# Pairing a minibinder with the strands of a DUF4279 protein

An exposed β-strand poses a double chemical problem. Its backbone amides and carbonyls need hydrogen-bond partners in the right register, while its side chains present a mixture of greasy, polar and charged surfaces. A binder has to suit both at once.

The target here is a DUF4279 domain-containing protein from Mucilaginibacter, possibly just one domain of it. The binder is a 73-residue minibinder.

Target sequence: MSCILRLNGKIFDVDAFVENSGLLPYSIFYKGEDVYKSKPDGRKFESSGCMLQVSKADFDAFNQQVTDAIEYLNTNKEALRHIQTDNGPDYVYLDFGVTFNPTNGLEQNQHIPMELIKAAAERGISINLCMYTPGSDED

Starting binder: MNFLFIRFPNNDDNYRYFRIRIYPFEDDGELYIDIIFEAGGKSLTFFVYADDDDDEFLEDIRLAPRMFFERLR

This is the structural model for those sequences.
């Protein structure tokens, strides 16, 4: 589900990062590989990178995603120091999936704790909120 | 301040997807936050300074999504 920690870079040695950090990405991709295996004449990855599952919460549970992200950054502080190496990633961000569904004049409020922002800043990590408005009642 | 608070108004203009990207960085011991709102190939950038005592600044960032949506019209 979401939140996901995404890392990528044009000179990023993703295999070294995985080995040195001990973290277990669910997805790894390499610069020059086909974006779609079924389309060898299509797009190629322009960078190498990986994706780490930080939270399994739903898009409707932003506060739980945030709680899980803070715990993840604190628990894996030593492992995540490997981001800031010579062949480290160019882009590192926490990717939060968020349902945007304000109703009948009500506002939707997102509270991002400064604890998360400071923990991310210490590690060279940015924060991304992907706000998705459901198109139908088919959820 | 304990939270970066972002208030999203009712979106009757039916934006199905948009992004907020938050880039915290430190300069001379101060924490600064660059916030970028993106939709439909357009973006609006707000520069935020993390000061526990600056309530006026926090109110400005609370209105940022409304300002962004108005620019998309």
């Amino acid at each position: 589900m979401s939140c996901i920690l995404r890392l990528n870079g044009k000179i990023f040695d993703v295999d070294a990062f995985v080995e040195n950090s001990g973290l277990l990405p669910y997805s790894i991709f390499y610069k020059g590989e086909d974006v779609y295996k079924s389309k060898p004449d299509g797009r190629k990855f322009e960078s190498s990178g990986c994706m780490l599952q930080v939270s399994k919460a739903d898009f409707d549970a932003f506060n739980q995603q945030v709680t899980d992200a803070i715990e993840y950054l604190n628990t894996n502080k030593e492992a995540l120091r490997h981001i800031q190496t010579d062949n480290g990633p160019d882009y590192v961000y926490l990717d939060f999936g968020v349902t945007f569904n304000p109703t009948n004049g009500l506002e939707q409020n997102q509270h991002i704790p400064m604890e998360l922002i400071k923990a991310a800043a210490e590690r060279g990590i940015s924060i991304n909120l992907c706000m998705y408005t459901p198109g139908s009642d088919e959820d | 301040m304990n939270f970066l608070f972002i208030r999203f108004p009712n979106n009757d203009d039916n934006y199905r997807y948009f992004r907020i990207r938050i880039y915290p960085f430190e300069d001379d011991g101060e924490l600064y936050i660059d916030i970028i709102f993106e939709a439909g190939g357009k973006s609006l950038t707000f520069f935020v300074y993390a000061d526990d005592d600056d309530d006026e600044f926090l109110e400005d960032i609370r209105l940022a999504p409304r300002m962004f949506f108005e620019r998309l019209r």

All structures are computed, and every effect on binding is a judgement drawn from a model's assessment of the interface, not a measurement.

The binder's first strand initially pairs with the target's Q108–I112 stretch, and its second with I127–M131. Below, residues numbered 100 or higher belong to the target, and the rest to the binder. Each mutant is made from, and compared with, the working design, meaning the best one so far.

## 1. L4V and N10K

Problem: L4, in the first strand, hydrogen-bonds to the backbone of target I112 and packs against I112 and I117. Loop residue N10 touches G105. Is the L4V/N10K mutant predicted to bind less well?

Solution: No, about as well, so the working design stays. V4 keeps the backbone bond and I117, and K10 still touches G105. Valine loses the I112 packing, but binder I6 and I22 take it up, perhaps compensating.

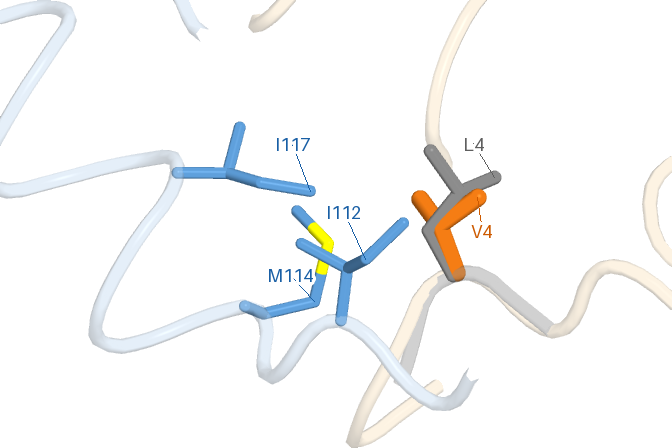
L4V near I112, M114 and I117, with the old side chain gray, the new one orange and target residues blue. Dashes in these pictures mark polar contacts in a single prediction; the text goes by what most predictions agree on, which may be fewer bonds.

## 2. F3W and I33Q

Problem: F3 rests on target H111 and P113, and I33, in the third strand, on I117. Classify F3W with I33Q as likely to enhance, reduce or preserve affinity.

Solution: Predicted affinity is reduced, and the pair is dropped. Both new residues keep the same partners. A polar amide beside greasy I117 may be costly, or tryptophan may fit awkwardly; the two cannot be separated.

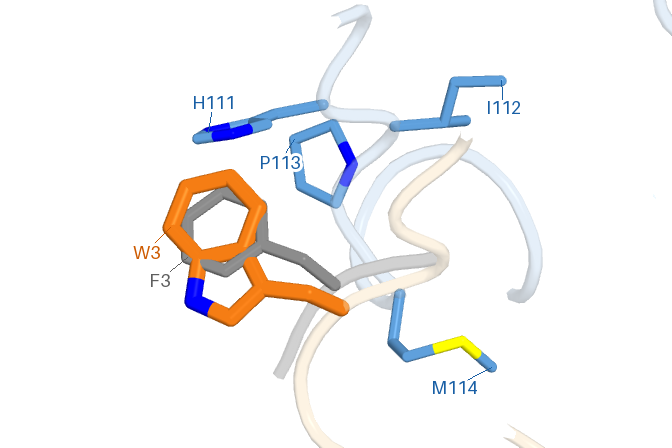
F3W beside target H111, I112, P113 and M114.

## 3. P9G

Problem: P9 ends the first strand and only grazes target F100, P102 and E107. Does modelled binding survive P9G intact?

Solution: Yes, though without a gain, so proline stays. Glycine brushes the same residues plus L106, suggesting that the ring contributes little to the interface.

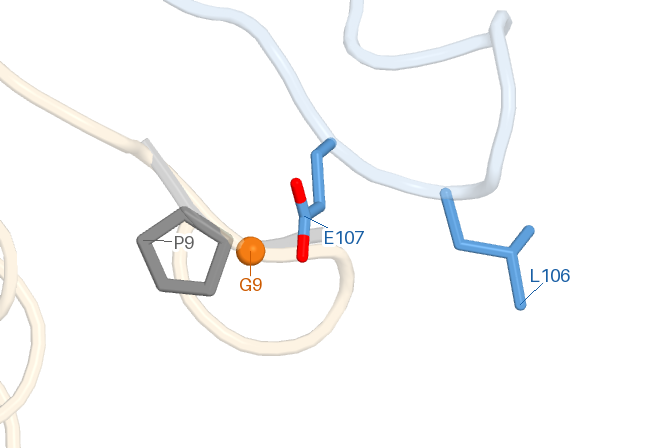
P9G near target L106 and E107.

## 4. F18L and P24E

Problem: In the second strand, F18 packs against target F100 and M131 and bonds to the M131 backbone. P24 lies against I117 and A121. How would you characterise the impact of F18L with P24E on the modelled complex?

Solution: It is predicted to be greatly destabilised, and both changes are discarded. The model cannot place this binder reliably. Shrinking an aromatic residue and putting a charge against a nonpolar helix face are both plausible causes.

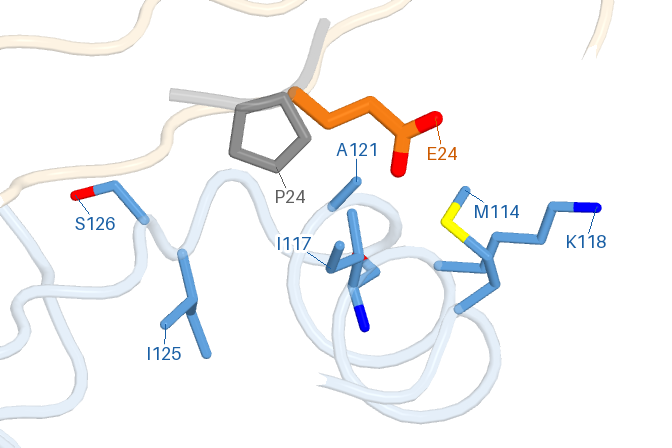
P24E with target M114, I117, K118, A121, I125 and S126.

## 5. L4A, F5H and R16M

Problem: L4 packs against target I112 and I117, F5 covers N109 and H111, and loop residue R16 pairs with the T133 backbone. Should L4A, F5H and R16M together be considered a downgrade?

Solution: Yes, a predicted downgrade, and none is kept. No trustworthy pose emerges. Alanine may leave the isoleucines poorly covered, but either other change could contribute.

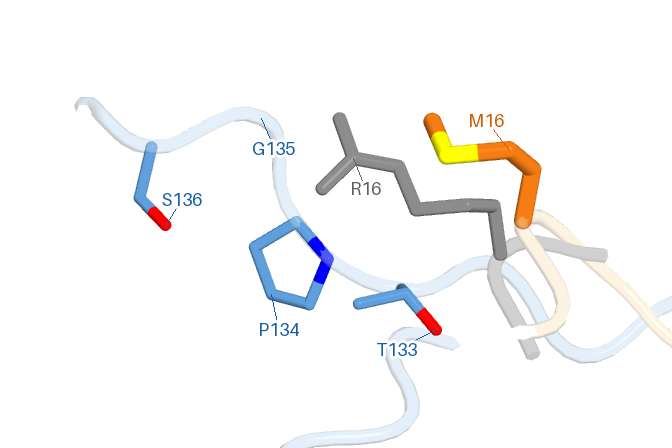
R16M near target T133, P134, G135 and S136.

## 6. R7Y and R21L

Problem: R7, in the first strand, forms a salt bridge with target E107. R21, in the second, skims I127 and N128. If the binder carried R7Y and R21L, would predicted binding get stronger?

Solution: No, it would stay about the same, so the working design stands. Y7 packs on N109 and L21 on N128, while F5 loses N109 and I20 loses its M131 packing. The salt bridge appears dispensable.

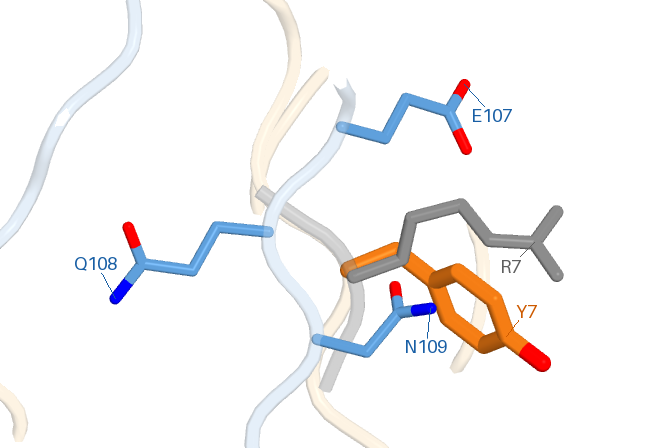
R7Y beside target E107, Q108 and N109.

## 7. I6V and I22M

Problem: I6 bonds to the backbone of target Q110. I22 bonds to the I127 backbone and packs against its side chain. Is the I6V/I22M mutant expected to bind less well?

Solution: No, just as well, and it is set aside. Both backbone pairings persist. M22 also reaches I112, perhaps offsetting lost packing between F8 and Q108 and between I20 and M131.

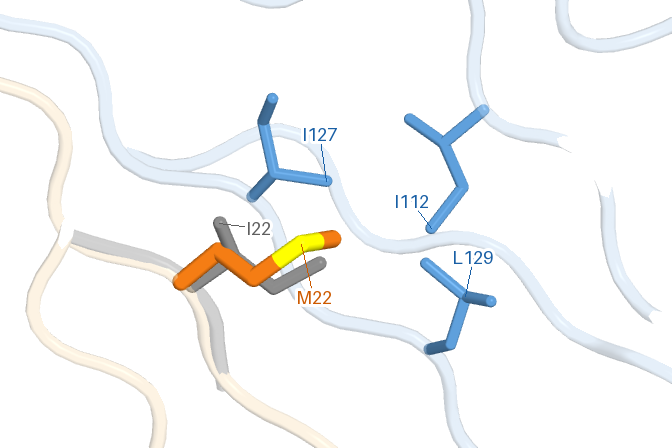
I22M among target I112, I127 and L129.

## 8. I6L and R7E

Problem: I6 pairs with the target's Q110 backbone, and R7 with the carboxylate of E107. Would you class I6L with R7E as affinity-enhancing, affinity-reducing or neutral?

Solution: Affinity-enhancing, by prediction, and this mutant becomes the working design. L6 keeps the backbone bond, and F69, in the binder's helix, now meets F100. E7 sits against E107, where like charges should repel, so its contacts do not explain the gain. The added aromatic packing might.

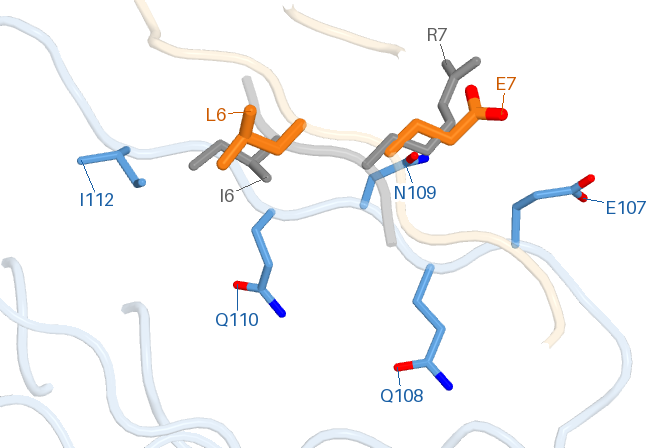
I6L and R7E along target E107, Q108, N109, Q110 and I112.

## 9. N2D and Y17E

Problem: Loop residue N2 bonds to the backbone of target M114. Y17, in the second strand, covers C130 and Y132. Does predicted binding survive N2D and Y17E intact?

Solution: Yes, essentially unchanged; neither is adopted. D2 keeps the bond, which needs no particular side chain. E17 retains Y132 but loses C130, apparently a minor contact.

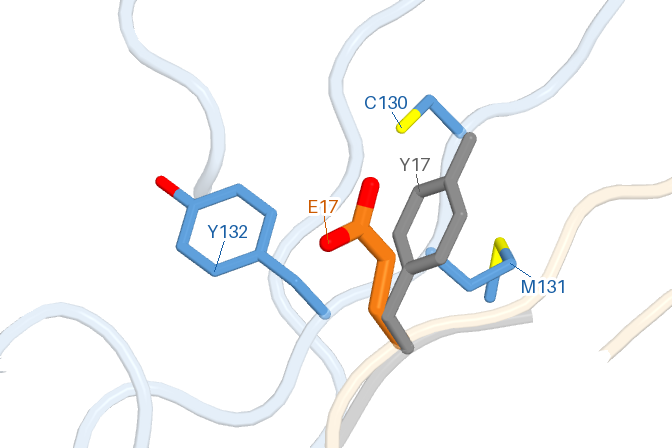
Y17E beside target C130, M131 and Y132.

## 10. E7K and F8S

Problem: E7 lies against target E107. F8 packs against F100, Q108, Q110 and M131 and bonds to the Q108 backbone. What do E7K and F8S do to the modelled bound state?

Solution: Its predicted stability is about the same, so the working design stays, but the pose shifts. K7 merely brushes P102, G105 and L106, and S8 has no lasting contact. N2 loses M114 and F3 loses H111 and P113, while M1 engages H111, I112 and I117. This alternative pairing may make up for the losses.

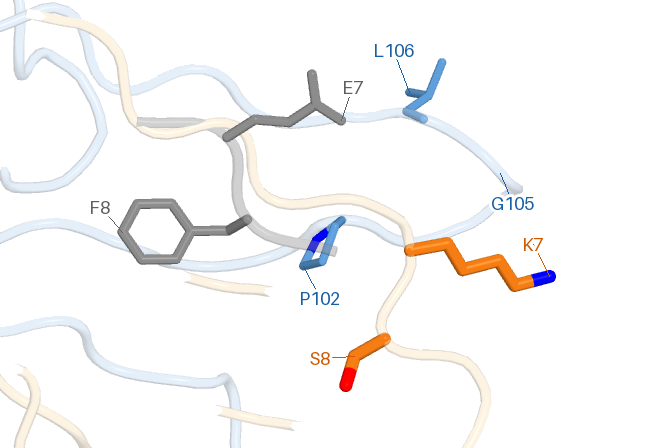
E7K and F8S near target P102, G105 and L106, with the old binder overlaid on the new pose.

## 11. L4G and L31I

Problem: L4 pairs with the target's I112 backbone and packs against I117. L31, in the third strand, leans on K118. Is L4G with L31I a downgrade?

Solution: Yes, predicted binding falls, and the pair is dropped. I31 keeps K118, but the first strand slides: M1 pairs with I112, F3 with Q110, and G4 only grazes E107, Q108 and N109. Glycine offers I117 no side chain and favors strands poorly, making it the likelier cause.

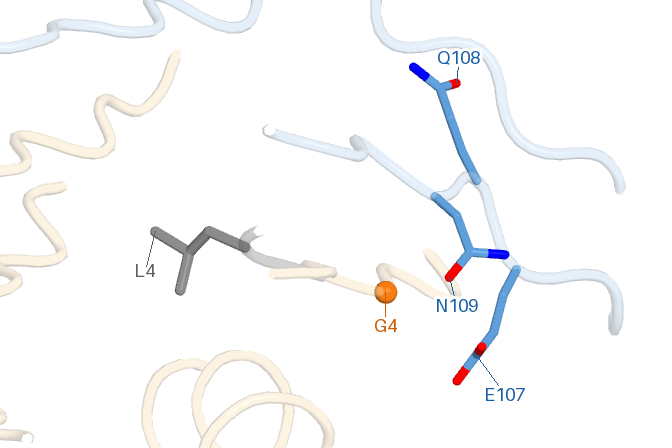
L4G near target E107, Q108 and N109, with the old binder overlaid on the new pose.

## 12. L4N, Y17H and R21I

Problem: L4 contacts target I112 and I117, Y17 covers C130 and Y132, and R21 skims I127 and N128. With L4N, Y17H and R21I, would modelled binding strengthen?

Solution: No, it would weaken, and none is carried forward. H17 keeps only Y132, and I21 packs on N128. The pose shifts again, with N4 hydrogen-bonding to E107 and N109 while M1 takes over I112 and I117. Position 4 seems to need a sizeable nonpolar side chain to hold the register, though it is not tested alone.

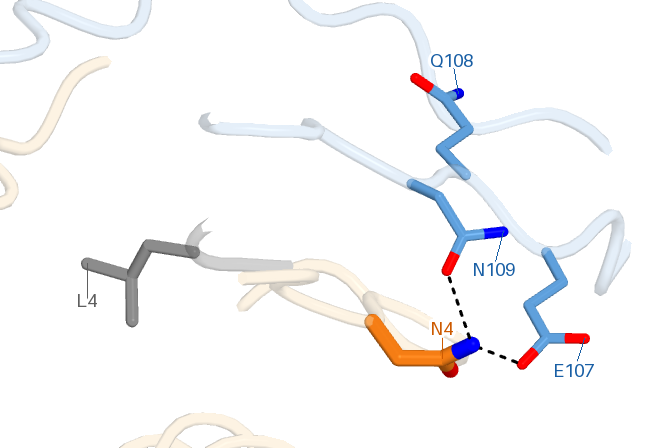
L4N near target E107, Q108 and N109, with the old binder overlaid on the new pose.

## 13. R21E

Problem: R21 makes only glancing contact with target I127 and N128. Is the charge-reversed R21E mutant predicted to bind less well?

Solution: No, about equally well, and arginine stays. Glutamate is just as loosely engaged, which probably explains why charge matters little here.

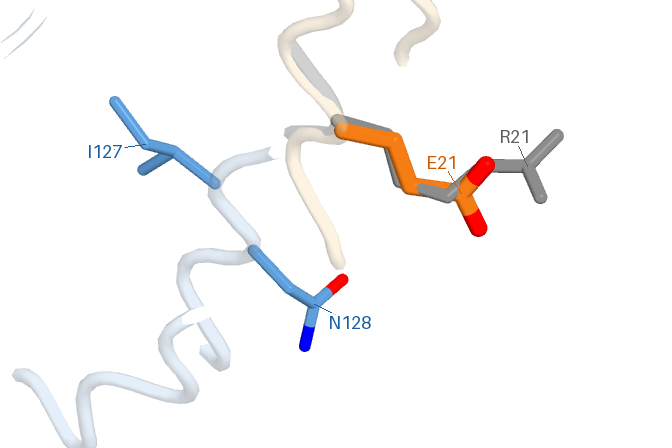
R21E near target I127 and N128.

## 14. I22M

Problem: In the current working design, I22 packs against target I112 and I127 and pairs with the I127 backbone. Classify I22M alone by its expected effect on affinity.

Solution: It is predicted to be neutral and is not kept. Methionine makes the same contacts, although F8 and F69 lose their packing on F100. Either nonpolar side chain seems to suit this spot.

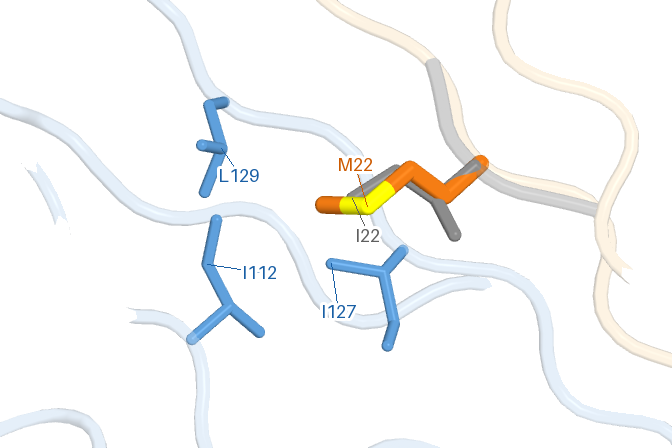
I22M with target I112, I127 and L129.

## 15. F5K and N10K

Problem: F5 covers the polar target residues N109 and H111, and N10 touches G105. Does modelled binding survive F5K and N10K intact?

Solution: Yes, and it improves, giving a new working design. The lysines keep the same partners, so contacts alone do not explain the gain. Lysine may suit a polar surface better than phenylalanine does. N10K brought no gain alongside L4V, but neither change is isolated here.

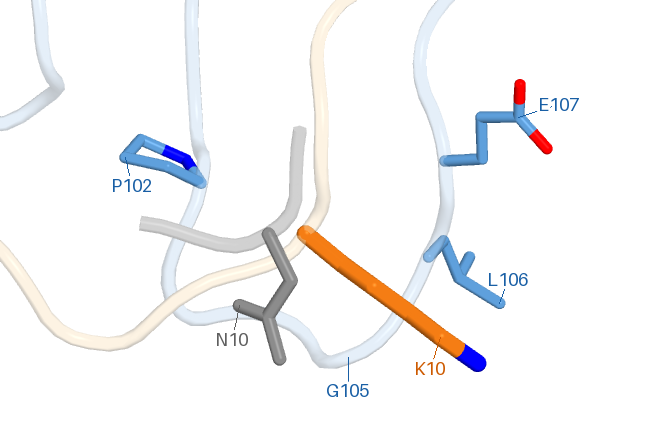
N10K near target P102, G105, L106 and E107.

## 16. N2R, F3Y and D13K

Problem: N2 bonds to the target's M114 backbone, F3 now rests on H111, and loop residue D13 grazes T103. How would you describe the impact of N2R, F3Y and D13K on the bound state?

Solution: It is predicted to be stabilised, and all three join the working design. R2 keeps the backbone bond and adds packing on M114, Y3 spreads over H111, I112 and P113, and K13 packs on T103. The broader coverage is a plausible shared reason.

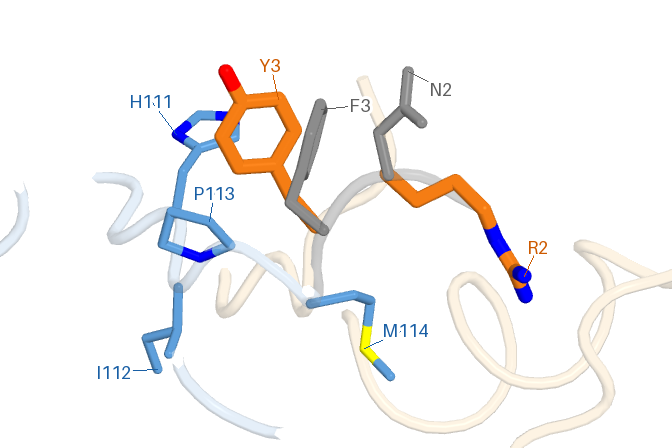
F3Y and N2R beside target H111, I112, P113 and M114.

## 17. M1T

Problem: M1, at the binder's tip, just brushes target P113. Should M1T be considered a downgrade?

Solution: No, the prediction is a lateral move, and methionine stays. T1 makes no persistent contact, and K5 loses N109. Both lost contacts appear peripheral.

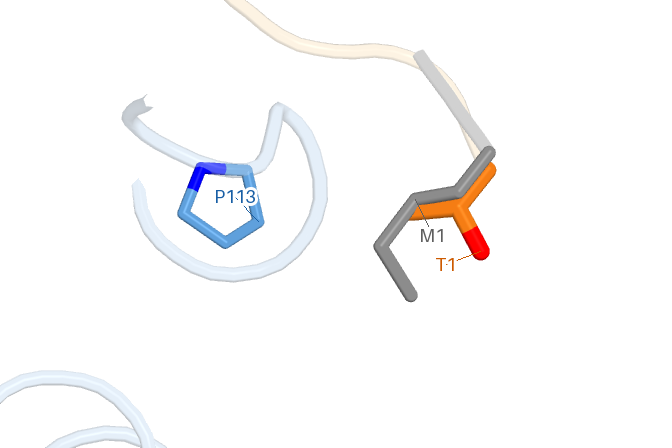
M1T near target P113.

## 18. M1N and I33L

Problem: M1 brushes target P113, and I33 packs against I117. Would M1N with I33L strengthen predicted binding?

Solution: No, it would stay about the same, and neither is adopted. N1 has no stable partner, while L33 keeps I117 covered. P24 trades I117 for S126, and binder R66 forms a salt bridge with E107. Leucine's tolerance, unlike the mutant containing I33Q, fits a preference for nonpolar residues here.

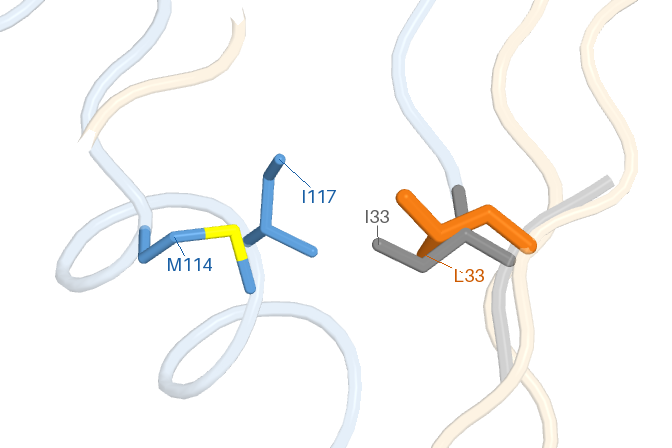
I33L beside target M114 and I117.

## 19. I20V

Problem: I20, in the second strand, pairs with the backbone of target L129 and packs against its side chain. Is the I20V mutant expected to bind less well?

Solution: No, it is predicted to bind better and becomes the working design. V20 keeps both interactions. L58, in the binder's helix, now reaches M114, while K5 loses N109 and F8 its Q108 packing. The smaller side chain may let the binder settle differently while preserving strand pairing.

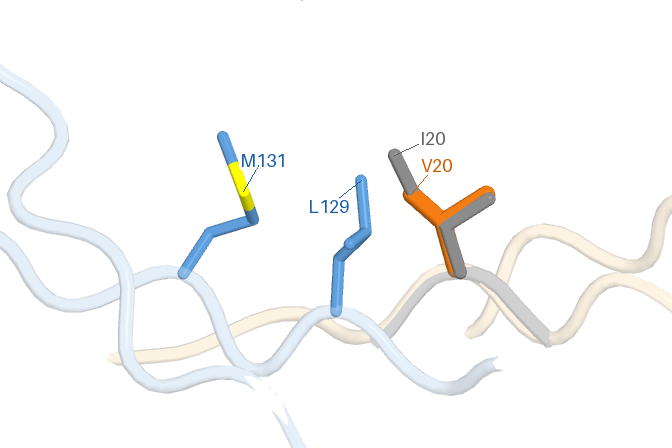
I20V beside target L129 and M131.

## What the target wants

The I20V mutant is the best design overall, with a confidently modelled interface and far better predicted binding than the start. It carries N2R, F3Y, F5K, I6L, R7E, N10K, D13K and I20V.

Final binder: MRYLKLEFPKNDKNYRYFRVRIYPFEDDGELYIDIIFEAGGKSLTFFVYADDDDDEFLEDIRLAPRMFFERLR

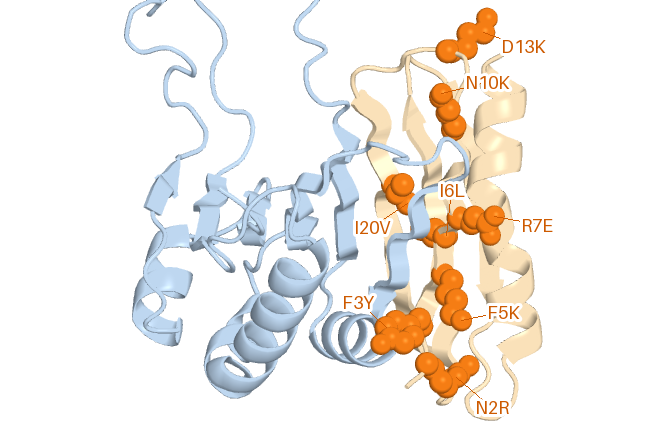
The final complex, with the target pale blue, the binder pale orange and side chains that differ from the start as orange spheres.

The predictions favor backbone pairing along both target strands: binder positions 2, 4, 6 and 8 with M114, I112, Q110 and Q108, and positions 16, 18, 20 and 22 with T133, M131, L129 and I127.

Around that frame, they favor nonpolar cover for I112, I117, I127 and L129: leucine or valine at 4, valine at 20, isoleucine or methionine at 22, and isoleucine or leucine at 33. The best design also keeps phenylalanines 8 and 18 against F100, and P24 against I117 and A121. Its R2, Y3 and K5 line the H111–M114 stretch, though each arrives with other changes. Positions 1, 9 and 21 look permissive, and position 7 needs no salt bridge to E107.

The predictions argue against tiny or polar residues at position 4, against F3W with I33Q, and most strongly against F18L with P24E. Each of these warnings comes from mutants with several changes, so blame for any single residue remains an inference.